Scientist: How does an antibody grip a surface where acidic and basic side chains lie side by side, so that a charge suited to one residue may repel its neighbour? That is the problem at this site on a TonB C-terminal domain-containing protein from Sphingobacterium.

The target sequence is: MKWWLFAFLLSVTCGMLFAQASRDSLIVYDVDTHAQFKGGITGWNLFVRDNLDIRDLVNSMDSTAYVDYGLKQTAIIEFTVCEDGVVCDIEIVNKDKISPEFAEEALRVMNRSPKWTPALKNGKAVRTRFKQSIVAVL

The starting antibody Fv is: VH: QVQLQQWGAGLLKPSETLSLTCAVYGGSLSNYLWSWIRQPPGKGLEWIGEIFGKSRTYYNPSLKSRVTMSVDTSKNQFSLKVSSVTAADTAVYFCARISYNRGDESVWGKGTTVTVSS VL: QSVLTQPPSASGTPGQRVSISCSGSSSNIGSNDVWWYQQLPGTAPKLLIFYNDDRPSGVPDRFSGSKSGTSASLAISGLRSEDEADYYCAAKDSSTKGDVFGTGTKVTVL

This is the structural model for those sequences.
């Protein structure tokens, strides 16, 4: 005679309310539409022209900077474009290739950026990481 | 969250140097634009200038020859100096963090009244 | 000398619509977004409108902004006594690499 023990499973209904995620953990890399500066590359070039101060930059530099970094410097800037188009988490990724003065000026210019058109995934604005350059011919 | 406290001498004689300081509480000076704006009695707002980092300074052309802004990172403070003051420099002076990306994150000090005697 | 031109005053009765013009140039409003500040007596300016027509959190939708060419406008609909204040437009100026403010408009509620 076999006797079976019945185990009673208590079902616990758990209100899984929310897992908190950091803003940076929500970056979407595979987007349907990329983030865009208003007016595209033409708008970007005008923004840089209107905000980058070459004369002040040259006056702030050591005379040896041209030997160390050359007459043409390119700042490679990486930043987040949020769902509302706000630019944040701005970083110069090639600081070792440009003068410290130009790196600081490039960061200043980016801190004056208008809102961008955000990236889209499935018709919804998403947070994405973006890379852009600023060129200075000194 | 970020709060600004500003101070400096409120009464000056002509030809003296105005010196104002703004302390930043609840946030860092780094990676933000910091500004001074003034308002003469009964008049509008006038942008004086901005500073980013240690040395990226930009000034109103009408004031540029007399204005210096600086940062003290060890104290989390930024400062304004206006040399050779006259009665025309009498105003309320505001320090501010202006956030061009996110306007609701802009923060203003309460203002410091500066009077230049005759 | 970069300054944005505003009318010195505007007025209305409660419930009316008041509009404030802001006139600039190609180097400021023509090329850059417009910001609006409200300043209550004895206080620091408060951001009212940014990017021409966006409202910060907590600003009622009866405040609206617009921009066309080298001019901008702030409209206050459903005017209330607490709207009695000074209003300033502002924009970047590409020729100076800095900011410019308007001359200011005093709004009176009759």
């Amino acid at each position: 005679m076999k006797w079976w023990l019945f185990a009673f499973l208590l079902s616990v209904t758990c209100g899984m309310l929310f897992a908190q995620a950091s803003r940076d953990s929500l970056i979407v890399y595979d987007v349907d539409t990329h983030a865009q500066f208003k007016g595209g590359i033409t708008g970007w070039n005008l923004f840089v022209r209107d905000n980058l101060d070459i004369r002040d930059l040259v006056n702030s530099m050591d005379s040896t900077a041209y030997v160390d970094y050359g007459l043409k410097q390119t700042a490679i800037i990486e930043f987040t474009v949020c769902e509302d188009g706000v630019v944040c988490d701005i970083e110069i990724v090639n600081k070792d290739k440009i003068s410290p003065e130009f790196a600081e000026e490039a960061l200043r210019v980016m801190n004056r950026s208008p809102k961008w058109t955000p990236a889209l995934k499935n018709g919804k604005a998403v947070r994405t990481r973006f890379k852009q350059s600023i060129v200075a011919v000194l | 969250q970020v709060q600004l406290q500003q101070w400096g001498a409120g009464l000056l004689k002509p030809s003296e140097t105005l010196s104002l300081t703004c302390a930043v509480y609840g946030g860092s000076l780094s990676n933000y634009l910091w500004s001074w704006i003034r308002q003469p009695p009964g008049k509008g707002l006038e942008w004086i200038g901005e500073i980013f980092g240690k040395s990226r300074t930009y000034y109103n052309p009408s004031l540029k020859s007399r204005v210096t802004m600086s940062v003290d990172t060890s104290k989390n403070q930024f400062s304004l100096k206006v040399s050779s003051v006259t009665a025309a420099d009498t105003a309320v002076y505001f320090c501010a963090r202006i956030s061009y990306n996110r306007g609701d994150e802009s923060v203003w000090g309460k203002g410091t009244t500066v009077t230049v005697s005759s | 000398q970069s300054v944005l031109t505003q009318p010195p005053s505007a007025s209305g009765t409660p419930g009316q619509r008041v509009s404030i013009s802001c006139s600039g140039s190609s180097s400021n409003i023509g090329s850059n977004d417009v910001w609006w500040y409200q300043q209550l007596p004895g206080t620091a300016p408060k951001l009212l409108i940014f990017y021409n027509d966006d409202r910060p959190s907590g600003v009622p939708d009866r405040f609206s902004g617009s921009k066309s060419g080298t001019s901008a406008s702030l409209a206050i609909s459903g005017l209330r006594s607490e709207d009695e204040a000074d209003y300033y437009c502002a924009a970047k100026d590409s020729s100076t690499k800095g900011d410019v403010f308007g001359t200011g408009t005093k709004v009176t509620v009759l």

Colleague: It has to place its charges carefully and also cover the hydrocarbon stretches of the target's long side chains. All the structures and outcomes here are computed, not measured. Numbering runs sequentially along each chain, and antibody residues are marked VH or VL.

Scientist: What does VH Y58K/VL D33P do to the starting design?

Colleague: It ranks higher and becomes the running best. In CDR-H2, VH Tyr58 hydrogen-bonds to target Glu105 and Arg108. Lysine trades those bonds for salt bridges to target Asp53 and Asp56, although it sits near the positive Arg108. In CDR-L1, VL Asp33 only grazes target Pro114, and proline makes no lasting contact. The salt bridges are a plausible source of the gain, but this variant cannot separate the two changes.

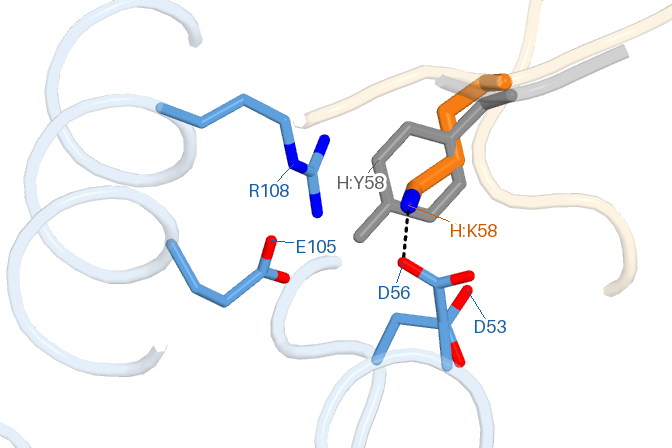
VH Y58K is shown with the old side chain gray, the new one orange, and target Asp53, Asp56, Glu105 and Arg108 blue. Here and below, any dashes link polar atoms that lie close in one sampled model; the description keeps to bonds found in a majority of the models.

Scientist: And adding VH F52S/VL Y51S?

Colleague: That ranks far lower, so neither is kept. VH Phe52 in CDR-H2 lies against Leu107, Arg108 and Asn111 on a target helix, while VL Tyr51 in CDR-L2 rests on target Pro114. With two serines, the antibody cannot be placed reliably on the target. Lost aromatic surface is the likely cause, though either ring could matter more.

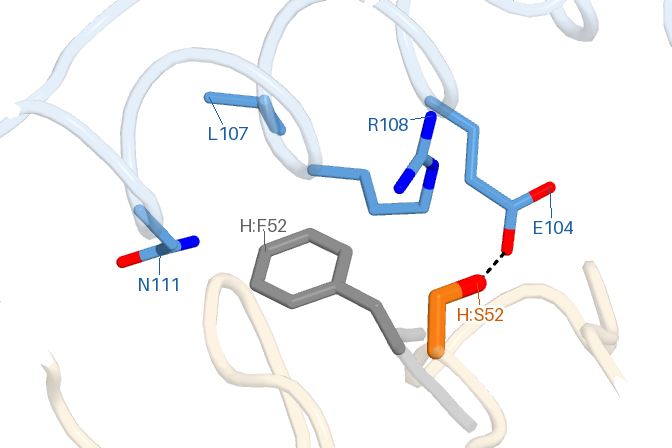
VH F52S is shown with target Glu104, Leu107, Arg108 and Asn111.

Scientist: What about VH Y100H, in CDR-H3?

Colleague: The ranking is about the same, and tyrosine stays. Both rings lie against target Arg112 and hydrogen-bond to it, so histidine seems able to do much the same job.

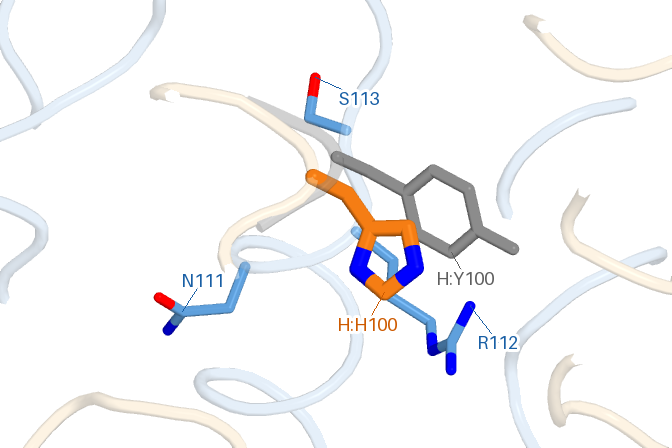
VH Y100H appears beside target Asn111, Arg112 and Ser113.

Scientist: How does VH L33Y fare in CDR-H1?

Colleague: It ranks higher and is carried forward. Leucine touches target Arg108 and Arg112. Tyrosine keeps both contacts, reaches Asn111 and hydrogen-bonds to the Arg108 backbone. A broad, flat ring probably covers this end of the helix better than a branched side chain, and aromatic faces generally pair well with arginine.

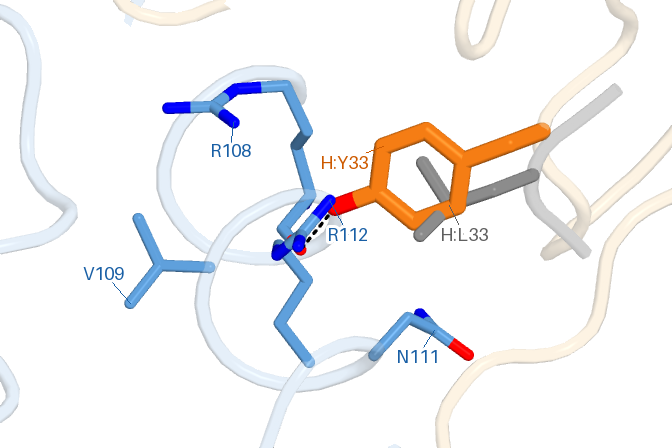
VH L33Y is shown with target Arg108, Val109, Asn111 and Arg112.

Scientist: What happens with VH K58N?

Colleague: The variant ranks lower, so lysine remains. The shorter, neutral asparagine loses the salt bridges to target Asp53 and Asp56 and finds no stable partner. This suggests that reaching the acidic pair is worth the cost of sitting near target Arg108.

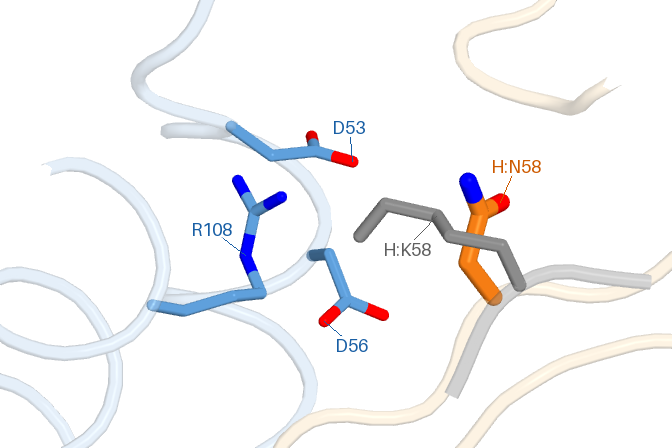
VH K58N is drawn with target Asp53, Asp56 and Arg108.

Scientist: And VH Y33F, which removes the hydroxyl?

Colleague: It comes out roughly level with the running best, which keeps tyrosine. Phenylalanine loses the hydrogen bond to the target Arg108 backbone but still covers Arg108, Asn111 and Arg112. The ring therefore appears to supply most of the benefit.

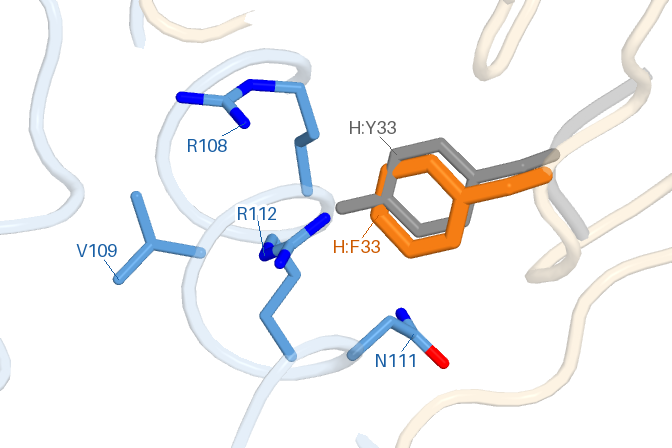
VH Y33F appears with target Arg108, Val109, Asn111 and Arg112.

Scientist: VL P33D restores the starting residue. Where does that rank?

Colleague: Higher, and it joins the running best. Proline has no persistent contact and aspartate only brushes target Pro114, so direct contacts explain little. Elsewhere, VH Asn101 gains hydrogen bonds to the backbone of target Met110 and Ser113, plus contact with Asn111, so the effect may be indirect. The result also suggests that VH Y58K was the helpful half of the first variant.

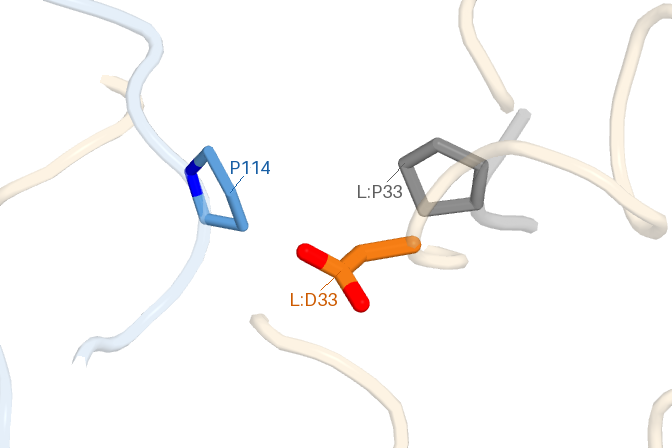
VL P33D is shown beside target Pro114.

Scientist: What does VL D99K do in CDR-L3?

Colleague: It ranks far lower and is dropped. VL Asp99 forms a salt bridge with target Arg112, whereas lysine holds no target contact. VH Glu50 picks up a bridge to that arginine, but VH Tyr33 loses its contact with it. Reversing the charge probably unsettles the whole pocket around Arg112.

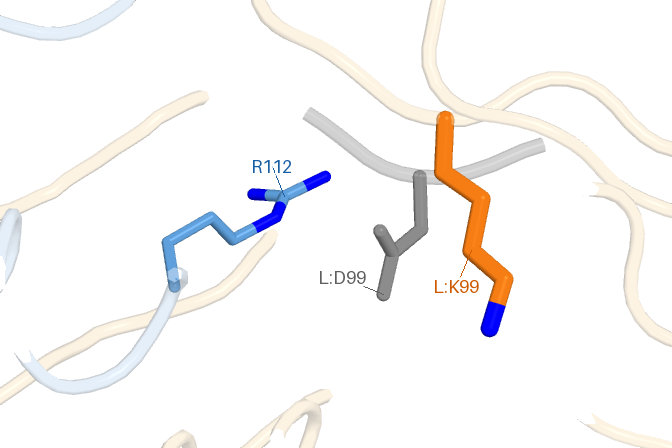
VL D99K is shown beside target Arg112.

Scientist: How about VH Y33N?

Colleague: This one ranks lower, and tyrosine is retained. Asparagine only skims target Arg108, Asn111 and Arg112, and the hydrogen bond to the Arg108 backbone is gone. VH Glu50 gains salt bridges to both arginines, which apparently do not make up for the ring.

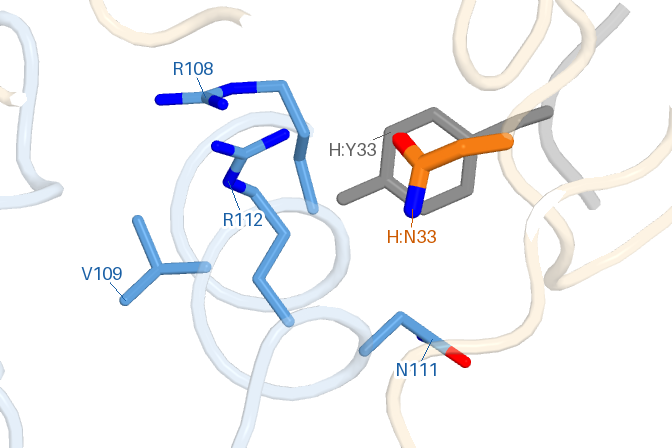
VH Y33N is drawn with target Arg108, Val109, Asn111 and Arg112.

Scientist: And the pair VH Y33F/VL K92L?

Colleague: The rank hardly moves, so the running best stands. Phenylalanine again keeps the ring contacts. In CDR-L3, VL Lys92 hydrogen-bonds to target Asn51 and lies against Arg112, positive charge near positive charge. Leucine keeps the Arg112 contact while shedding both the bond and the repulsion. Those effects may cancel, although the leucine is not tested alone.

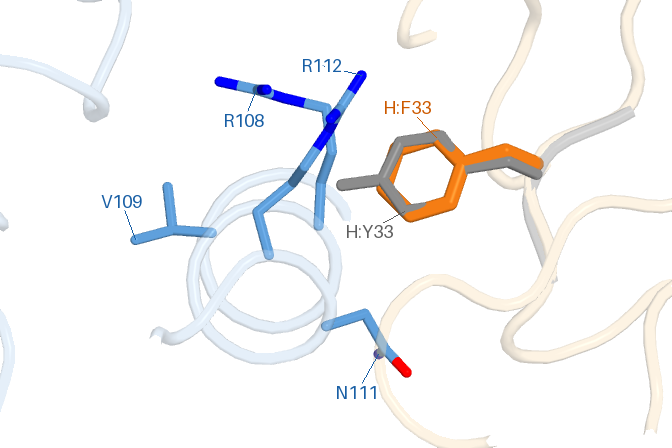
VH Y33F is shown with target Arg108, Val109, Asn111 and Arg112.

Scientist: What comes of VH G53D/VL Y51Q?

Colleague: The pair ranks lower, and neither change is kept. VH Gly53 in CDR-H2 sits just within reach of target Glu104, and aspartate there presses one negative charge against another. Glutamine at VL 51 preserves the hydrogen bond to the target Ser113 backbone but loses the ring's contacts with Pro114 and Lys115. Repulsion, lost packing or both could be responsible.

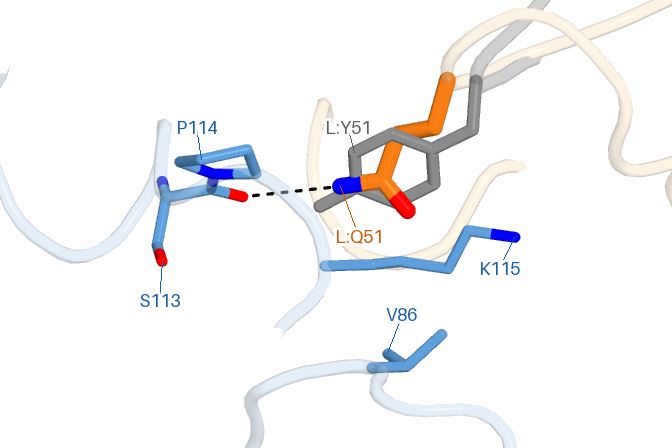
VL Y51Q appears with target Val86, Ser113, Pro114 and Lys115.

Scientist: Where does VH Y100Q rank?

Colleague: Lower than the running best, so tyrosine stays. Glutamine still touches target Arg112, so that contact alone does not explain the drop. However, neighbouring VH Asn101 loses its bonds to the backbone of target Met110 and Ser113. Since histidine is tolerated in an earlier background, a ring here may help hold CDR-H3 in position.

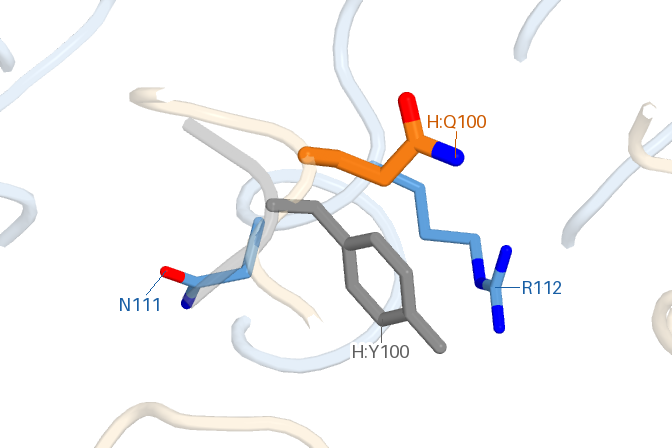
VH Y100Q is drawn with target Asn111 and Arg112.

Scientist: What about VH Y33Q?

Colleague: It ranks lower and is set aside. Glutamine keeps the hydrogen bond to the target Arg108 backbone but gives up the packing against Arg108, Asn111 and Arg112. Phenylalanine does the opposite and holds its rank. Together with leucine and asparagine, this points to aromatic packing as what the position needs.

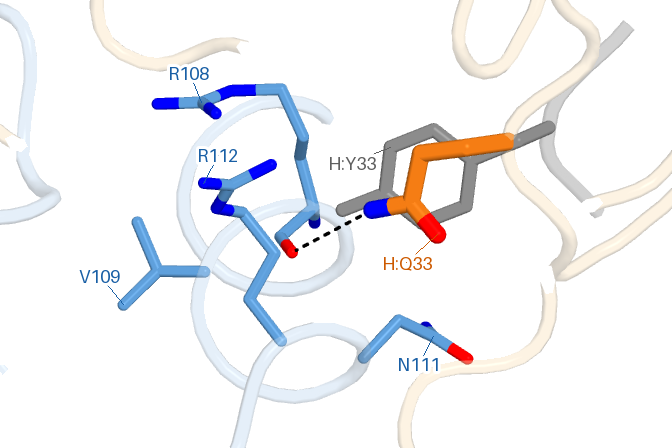
VH Y33Q is shown with target Arg108, Val109, Asn111 and Arg112.

Scientist: And VH N101M/VL D54M?

Colleague: There is little difference in rank, and the running best is unchanged. VH Asn101 in CDR-H3 hydrogen-bonds to the backbone of target Val87, Met110 and Ser113, whereas methionine nestles against Val87, Asn111, Arg112 and Ser113. In CDR-L2, the salt bridge from VL Asp54 to target Lys115 gives way to methionine contacts with Val86 and Lys115. New packing may offset the lost polar bonds, or one change may mask the other.

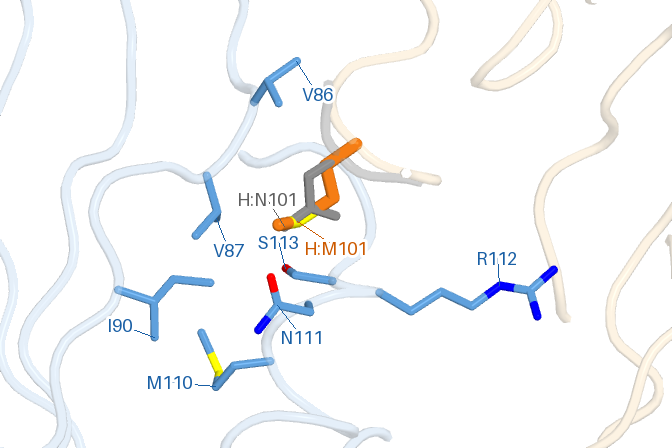
VH N101M appears with target Val86, Val87, Ile90, Met110, Asn111, Arg112 and Ser113.

Scientist: Which design is best overall?

Colleague: The one carrying VH L33Y/Y58K, with VL back at its starting sequence. It ranks far higher than the start, and its interface is predicted with confidence.

Its sequence is: VH: QVQLQQWGAGLLKPSETLSLTCAVYGGSLSNYYWSWIRQPPGKGLEWIGEIFGKSRTKYNPSLKSRVTMSVDTSKNQFSLKVSSVTAADTAVYFCARISYNRGDESVWGKGTTVTVSS VL: QSVLTQPPSASGTPGQRVSISCSGSSSNIGSNDVWWYQQLPGTAPKLLIFYNDDRPSGVPDRFSGSKSGTSASLAISGLRSEDEADYYCAAKDSSTKGDVFGTGTKVTVL

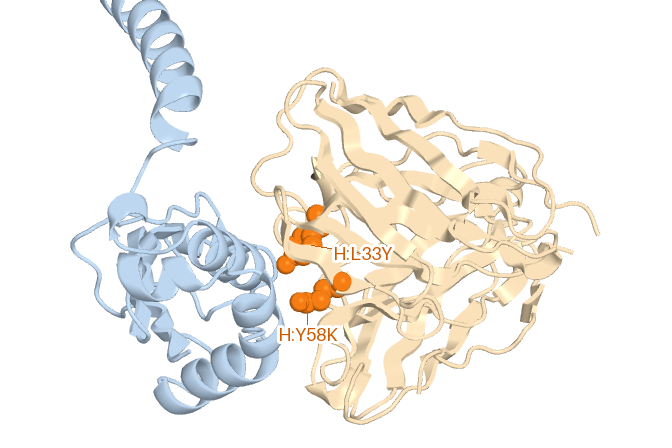
The whole final complex is shown with the target pale blue, the antibody pale orange, and the side chains changed by VH L33Y/Y58K as orange spheres.

Scientist: So what does this target want from a binder?

Colleague: The predictions favor aromatic rings around target Arg108, Asn111 and Arg112, flanked by matched charges. Single changes support tyrosine or phenylalanine at VH 33, tyrosine or histidine at VH 100, lysine at VH 58 to reach target Asp53 and Asp56, and aspartate at VL 99 to pair with target Arg112.

The rings of VH Phe52 and VL Tyr51 also look worth keeping, though that evidence comes from paired changes. VH Arg56 bridges target Asp56 and Glu105 in the model but is never varied. VH 101, VL 54 and VL 92 appear more tolerant, accepting hydrophobic replacements in the pairs tried.

The predictions argue against a positive charge at VL 99, a short neutral residue at VH 58, and non-aromatic polar side chains in place of the rings, even where a hydrogen bond survives. With less certainty, they also disfavor an acid at VH 53, beside target Glu104.